The target is an NlpC/P60 domain-containing protein from Desulfovibrionales.

Target sequence: MPDLALLHGSPIRLWARMGIFLGLLMLGFGCGTKTVIQSVPTAPPPRQDKASPSVSEMLLAQYQVWKGVPHRLGGSDRKGVDCSGLMQAVFRDAFQLNLPRTSIEQSRLGRGVDAGEMRPGDLLYFLDKGSDHVGVLVTGRQFLHASASAGVILSDFDSYWAPRLLRVRRILDAGT

Starting nanobody, numbered sequentially: EVQLVESGGGLVQAGGSLRLSCVASGITIRFGLLAWYRQPPGNERDWVATIIAGSTKYADSVKGRFTVSRDNAKNTLYLQMNSLEPEDTATYYCWDEFRNIWGQGTLVTVSS

A model of the two together, with the target as the first chain:
Amino acid sequence: MPDLALLHGSPIRLWARMGIFLGLLMLGFGCGTKTVIQSVPTAPPPRQDKASPSVSEMLLAQYQVWKGVPHRLGGSDRKGVDCSGLMQAVFRDAFQLNLPRTSIEQSRLGRGVDAGEMRPGDLLYFLDKGSDHVGVLVTGRQFLHASASAGVILSDFDSYWAPRLLRVRRILDAGT
Amino acid sequence: EVQLVESGGGLVQAGGSLRLSCVASGITIRFGLLAWYRQPPGNERDWVATIIAGSTKYADSVKGRFTVSRDNAKNTLYLQMNSLEPEDTATYYCWDEFRNIWGQGTLVTVSS
Repeated sequence: MPDLALLHGSPIRLWARMGIFLGLLMLGFGCGTKTVIQSVPTAPPPRQDKASPSVSEMLLAQYQVWKGVPHRLGGSDRKGVDCSGLMQAVFRDAFQLNLPRTSIEQSRLGRGVDAGEMRPGDLLYFLDKGSDHVGVLVTGRQFLHASASAGVILSDFDSYWAPRLLRVRRILDAGT
Repeated sequence: EVQLVESGGGLVQAGGSLRLSCVASGITIRFGLLAWYRQPPGNERDWVATIIAGSTKYADSVKGRFTVSRDNAKNTLYLQMNSLEPEDTATYYCWDEFRNIWGQGTLVTVSS
């Protein structure tokens, strides 16, 4: 019965794979359930000492710090933050850059960039239902912002946000 | 065309200090993402330090001993290396991440 890969495809096998921390058997790499309790010291996190942190990684770290903070008009701290206040905090903490307080002032920083050439670190300035809104691109598809309804989140640059985009502003590496 | 030119490498005794320079041309480095990497003999390039705008980051192996800085007037990136160890022996490279442009490198040899 060496072909119990099918057994592993069974409900019990799938359950056991979800509990991948069985005890640590060093007869290869598998250990039983005790593996969940005994983490094996492995190689350090992927390639942190081998590669410079990217702008995306720095901004994702900021998202982890601010995730779940509620929106508050005029807010600038972890009890509540508005869109431009979040940009102030993120750019201050990640890049040691002091941004102006308002989204309209932020929309004039750096240089203009076509939406098709935007990259992580670019400020995205929107007009949403007559109100100014600002965020920062974190990946090729997601931006970090303080949503009025959801607080600090990552949102997809999708069919809702794309037509609302008025300006893309590049502060990081703005000159030549 | 963007160029990065490293200098300041040489032979130094363990415990010594050395300052590397990377002169940039064709770009203004003030708000760029610039990094130092090193390639020990027979090994891959490893990250050393990064500066982006006003923020600096360091690999754990050099933290507290190395300092990256920038002189915007001279368009030059620096790496101050203190308390050098033989394990710091490598060719050191300057890198512009946004353009993926490397310098030619400068050799640092730390003797025991």

All structures and effects are computed predictions, not experimental measurements.

## Variant 1

The p.Thr50Val variant is predicted to bind far more weakly than the parent sequence, initially the starting nanobody. In CDR2, Thr50 hydrogen-bonds to target Ser52. Valine is similar in size but lacks the hydroxyl, so only packing remains and the pose shifts. The hydrogen bond probably helps position the binder.

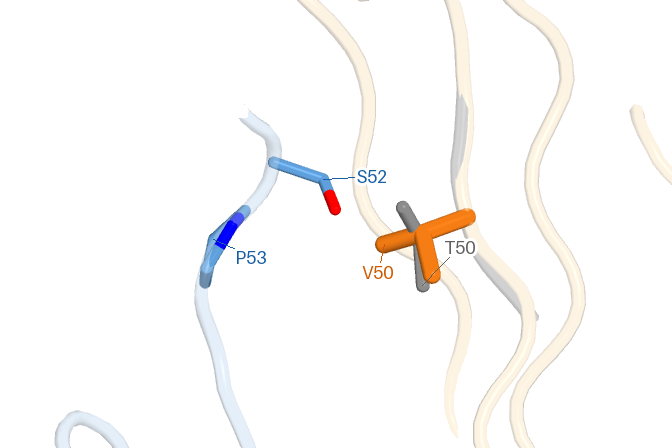
p.Thr50Val near target Ser52 and Pro53, with the old side chain gray, the new one orange and target residues blue. Here and below, any dashes link polar atoms that lie close in one sampled model; only those that persist from model to model count as bonds in the text.

## Variant 2

Together, p.Gly32Asn and p.Ala53Gly outperform the parent sequence in the prediction. In CDR1, Gly32 only grazes target Asp173, whereas asparagine packs against it and hydrogen-bonds to the Ala174 backbone. In CDR2, Gly53 gives up most of alanine's contact with target Phe95 and Leu97. The pose shifts, bringing binder Thr28 against target Ala174 and Gly175. Neither mutation is isolated, and both enter the parent sequence.

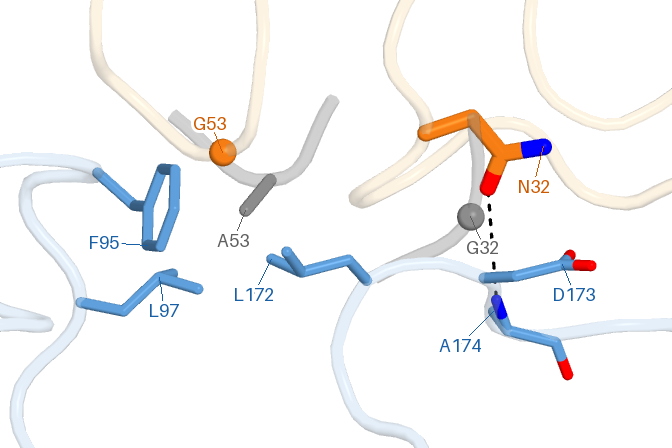
p.Gly32Asn and p.Ala53Gly with target Phe95, Leu97, Asp173 and Ala174.

## Variant 3

Against the parent sequence, p.Asn32Ser with p.Phe98Gly is predicted to make a much poorer binder. No reliable pose emerges. Serine has less reach than Asn32, and glycine removes the CDR3 ring that rests on target Arg119 and Asp173. Either change could be responsible.

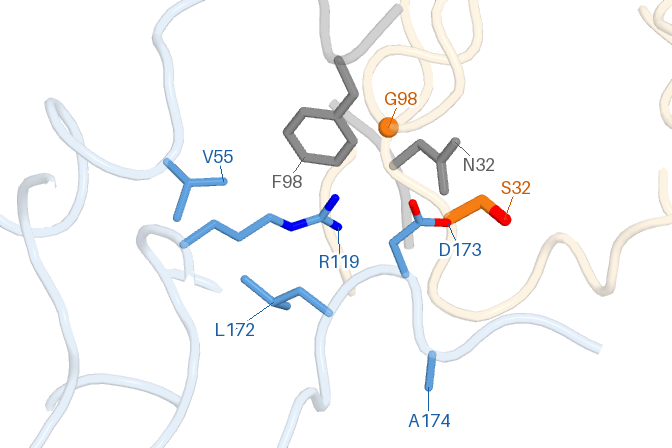
p.Asn32Ser and p.Phe98Gly with target Arg119, Asp173 and Ala174.

## Variant 4

With p.Ile27Arg, the predicted interaction loses much of its strength, and the binder's placement becomes uncertain. Ile27 scarcely reaches target Gly175, so its contacts do not explain the loss. A long, charged side chain may disturb the shape of CDR1.

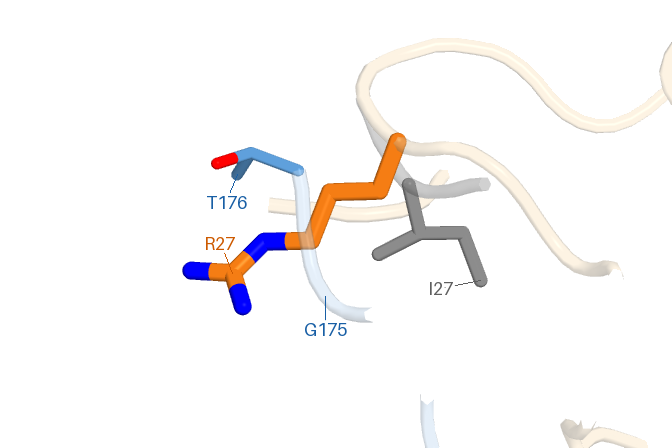
p.Ile27Arg overlaid on the parent pose, near target Gly175 and Thr176.

## Variant 5

The p.Thr28Asp mutation ranks far below the parent sequence in predicted binding. Thr28 packs on target Ala174 and shares a backbone hydrogen bond with Gly175; aspartate merely rests against Gly175. The pose shifts, and binder Phe31 loses target Leu172. Negative charge may be unwelcome near the target's acidic C-terminal tail.

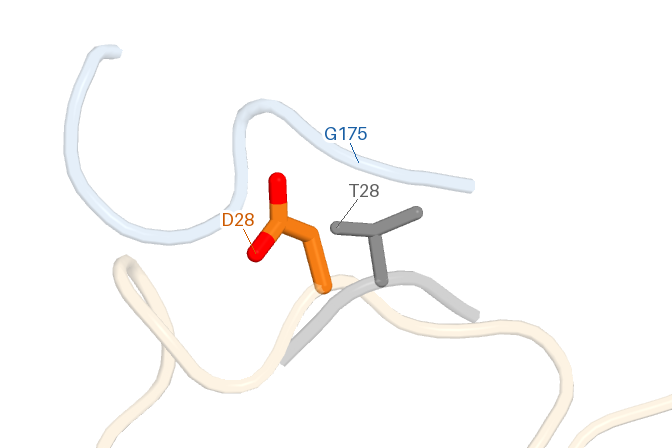
p.Thr28Asp beside target Gly175.

## Variant 6

Combining p.Thr28Ile and p.Gly54Arg is expected to yield a poorer binder than the parent sequence. Arg54 keeps glycine's backbone hydrogen bond with target Phe95 and adds packing on Gln96 and Leu97. However, Ile28 makes no lasting contact, and binder Asn32 loses its bond to target Ala174. The losses in CDR1 plausibly outweigh the gain in CDR2.

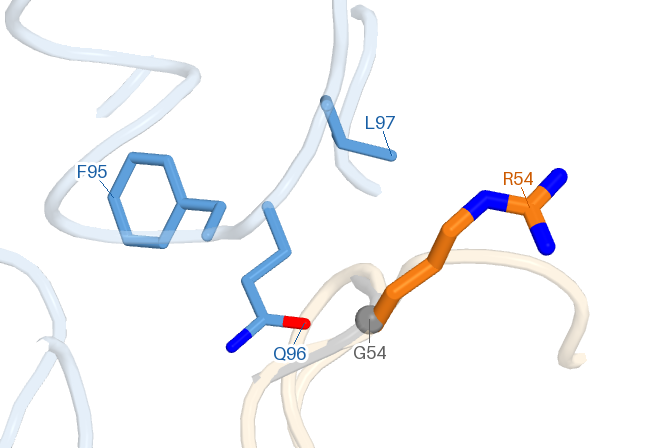
p.Gly54Arg with target Phe95, Gln96 and Leu97.

## Variant 7

The p.Phe98Glu variant loses substantial predicted strength and has no dependable pose. Glutamate might pair with target Arg119, but it removes the aromatic surface and brings negative charge toward target Asp173. This site appears to suit a flat, uncharged ring.

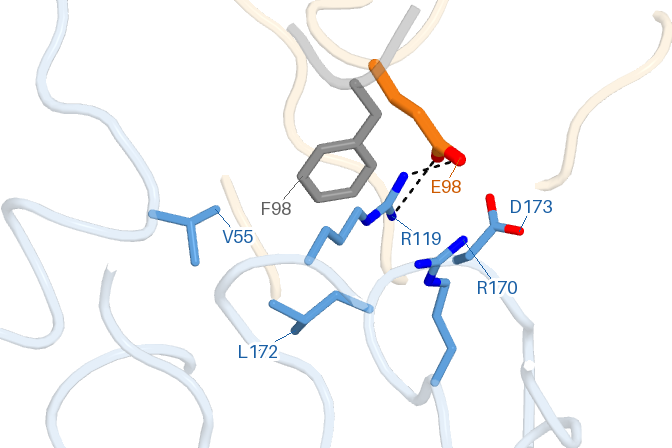
p.Phe98Glu with target Arg119, Arg170 and Asp173.

## Variant 8

In the prediction, p.Ser55Arg greatly underperforms the parent sequence. Binder Ser55 hydrogen-bonds to the backbone of target Ala94 and packs on Phe95. With arginine, no convincing complex forms, perhaps because the side chain is too large to sit against this helix end.

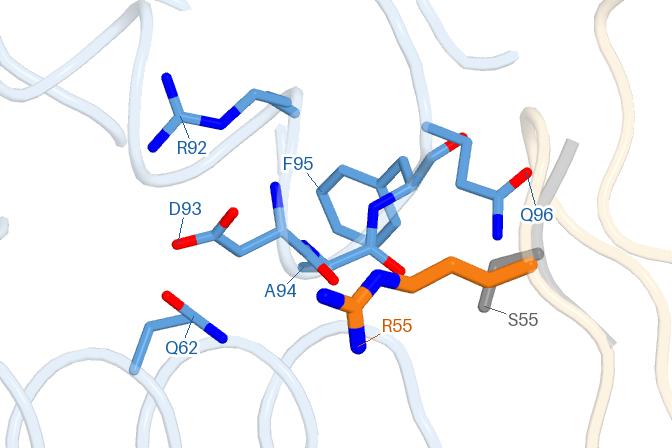
p.Ser55Arg overlaid on the parent pose, near target Ala94, Phe95 and Gln96.

## Variant 9

The pair p.Ile27Val and p.Phe98Leu is predicted to leave the binder much weaker, without a trustworthy pose. Both mutations preserve hydrophobicity. Leucine may not reproduce the ring's fit against target Arg119 and Asp173, although shortening Ile27, which has little target contact, could also matter.

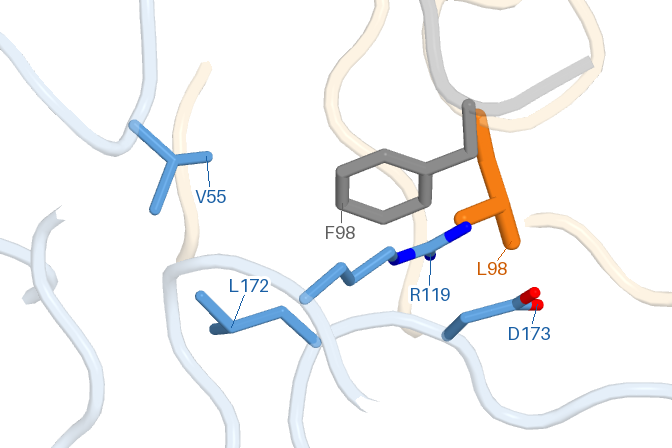
p.Phe98Leu overlaid on the parent pose, near target Arg119, Leu172 and Asp173.

## Variant 10

With p.Glu97Tyr and p.Arg99Gln, computed binding falls sharply and the pose is unresolved. In CDR3, Glu97 only brushes target Ser54 and Val55, while Arg99 forms a salt bridge with target Asp173 despite lying near the positive Arg111. Glutamine cannot keep that charge pairing, and tyrosine adds bulk; their effects are not separated.

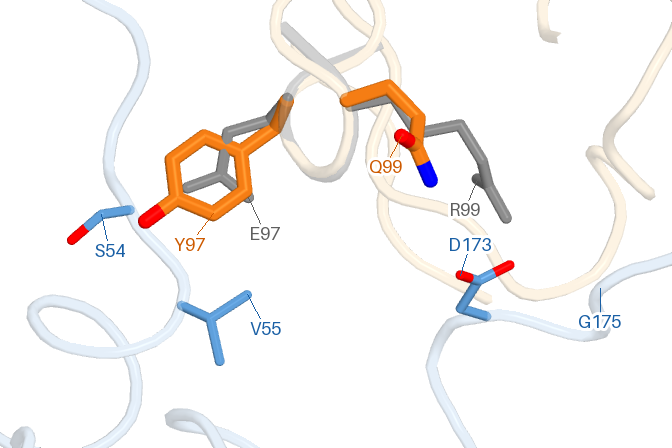
p.Glu97Tyr and p.Arg99Gln overlaid on the parent pose, near target Ser54, Val55 and Asp173.

## Variant 11

Together, p.Asn32Lys and p.Gly54Asn roughly match the parent sequence in predicted binding. Lys32 still packs on target Asp173 but loses the Ala174 hydrogen bond. Asn54 retains the backbone bond to target Phe95 and adds packing and a hydrogen bond at Gln96, while binder Ser55 releases target Ala94. Gains and losses may cancel, and neither mutation is kept.

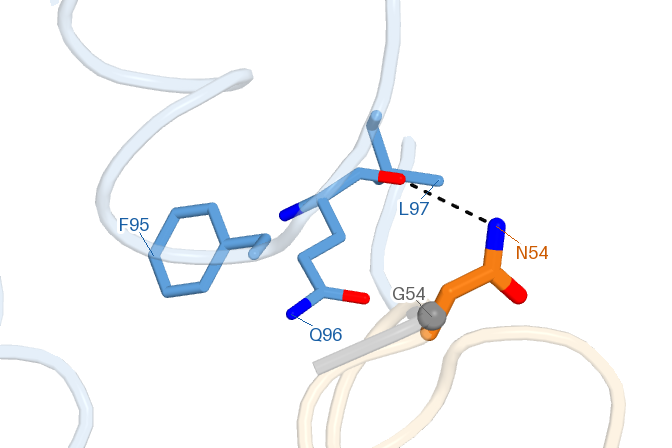
p.Gly54Asn with target Phe95, Gln96 and Leu97.

## Variant 12

Against the parent sequence, p.Ser55Ala is predicted to make a better binder. Alanine gives up serine's hydrogen bond to target Ala94 but packs on both Phe95 and Gln96. Elsewhere, binder Glu97 gains a salt bridge with target Arg119, although binder Asp96 approaches the like-charged target Asp173. Given the arginine result, small size seems more important here than hydrogen bonding. The mutation joins the parent sequence.

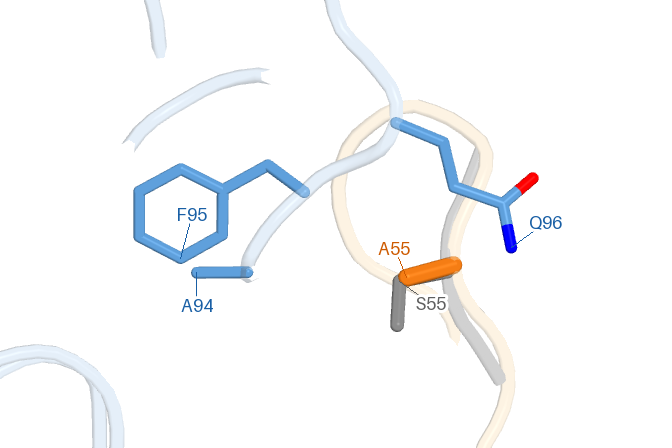
p.Ser55Ala with target Ala94, Phe95 and Gln96.

## Variant 13

The p.Leu33Glu variant is predicted to bind far more weakly, and no credible pose is found. Leu33 lightly touches target Ser52, Pro53, Val55, Met58 and Leu172. This patch is largely nonpolar, so burying a charge against it is probably costly.

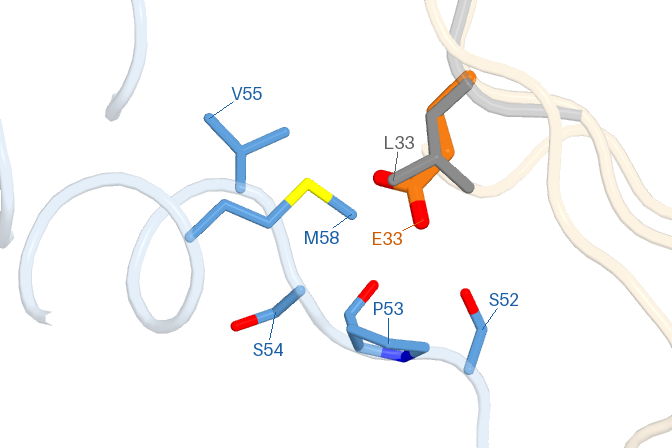
p.Leu33Glu overlaid on the parent pose, near target Pro53, Val55 and Met58.

## Variant 14

The p.Leu33Asn mutation falls well short of the parent sequence in computed binding. Asparagine keeps only faint contact with target Val55 and Leu172. The pose shifts, separating binder Ile52 from target Leu172 and binder Lys57 from target Met58. Since a neutral polar residue also fares badly, hydrophobicity appears to matter here.

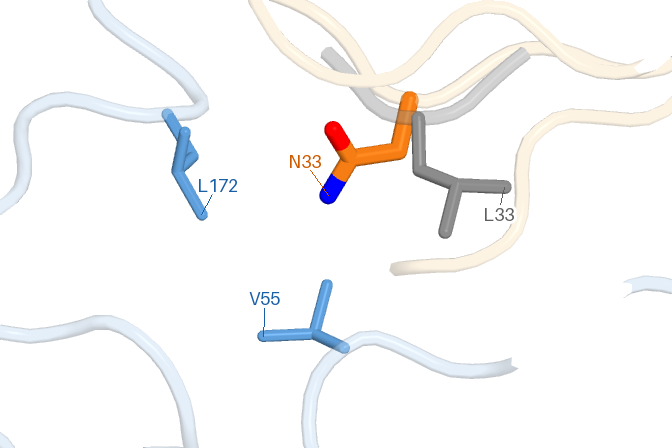
p.Leu33Asn with target Val55 and Leu172.

## Variant 15

Combining p.Gly26Asp and p.Trp95Tyr is expected to give a much poorer binder. Binder Gly26 and Trp95 only skim target Thr176 and Ser52, respectively, and neither replacement holds a stable contact. Binder Thr28 loses target Ala174 and Gly175, and Phe31 loses Leu172, suggesting an indirect effect on CDR1 from either mutation.

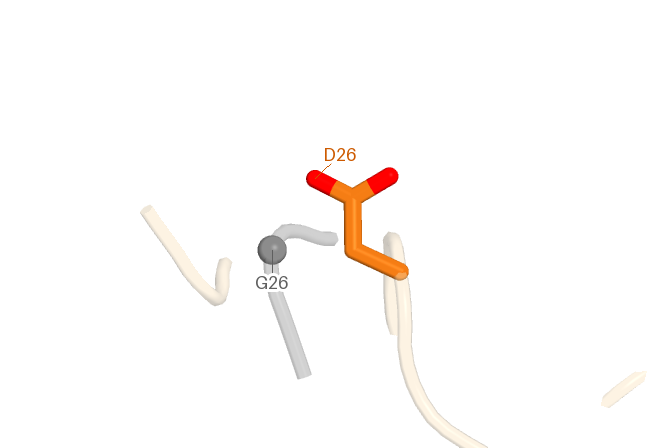
Close-up of p.Gly26Asp, with no target residue near enough to draw.

## Resulting design

Variant 12 is the best overall, carrying p.Gly32Asn, p.Ala53Gly and p.Ser55Ala. It is predicted to bind far better than the starting nanobody, with a confidently modelled interface.

Final sequence: EVQLVESGGGLVQAGGSLRLSCVASGITIRFNLLAWYRQPPGNERDWVATIIGGATKYADSVKGRFTVSRDNAKNTLYLQMNSLEPEDTATYYCWDEFRNIWGQGTLVTVSS

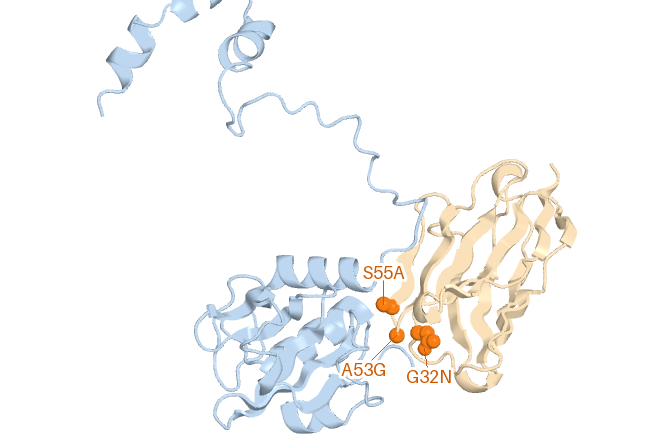
The final complex, with the target pale blue, the binder pale orange and side chains that differ from the start as orange spheres.

Along the target's C-terminal tail, the predictions favor threonine at binder position 28, an aromatic ring at 98, and partners for target Asp173: Asn32, which now hydrogen-bonds to it, and Arg99, although neither is tested alone. Around target Met58, Phe95, Leu97 and Leu172, they favor the hydrophobic binder residues Phe31, Leu33 and Ile52, with a small side chain at 55 and a backbone hydrogen bond from 54. Target Ser52 appears to need the hydroxyl of binder Thr50. Framework residues Tyr37, Asp46 and Trp47, which are not varied, hold the adjoining target loop from Asp49 to Pro53.

The predictions argue against polar residues at binder position 33, acidic residues at 28 or 98, and arginine at 27 or 55. They also discourage treating lightly contacting positions, such as 27 and 33, as free to change.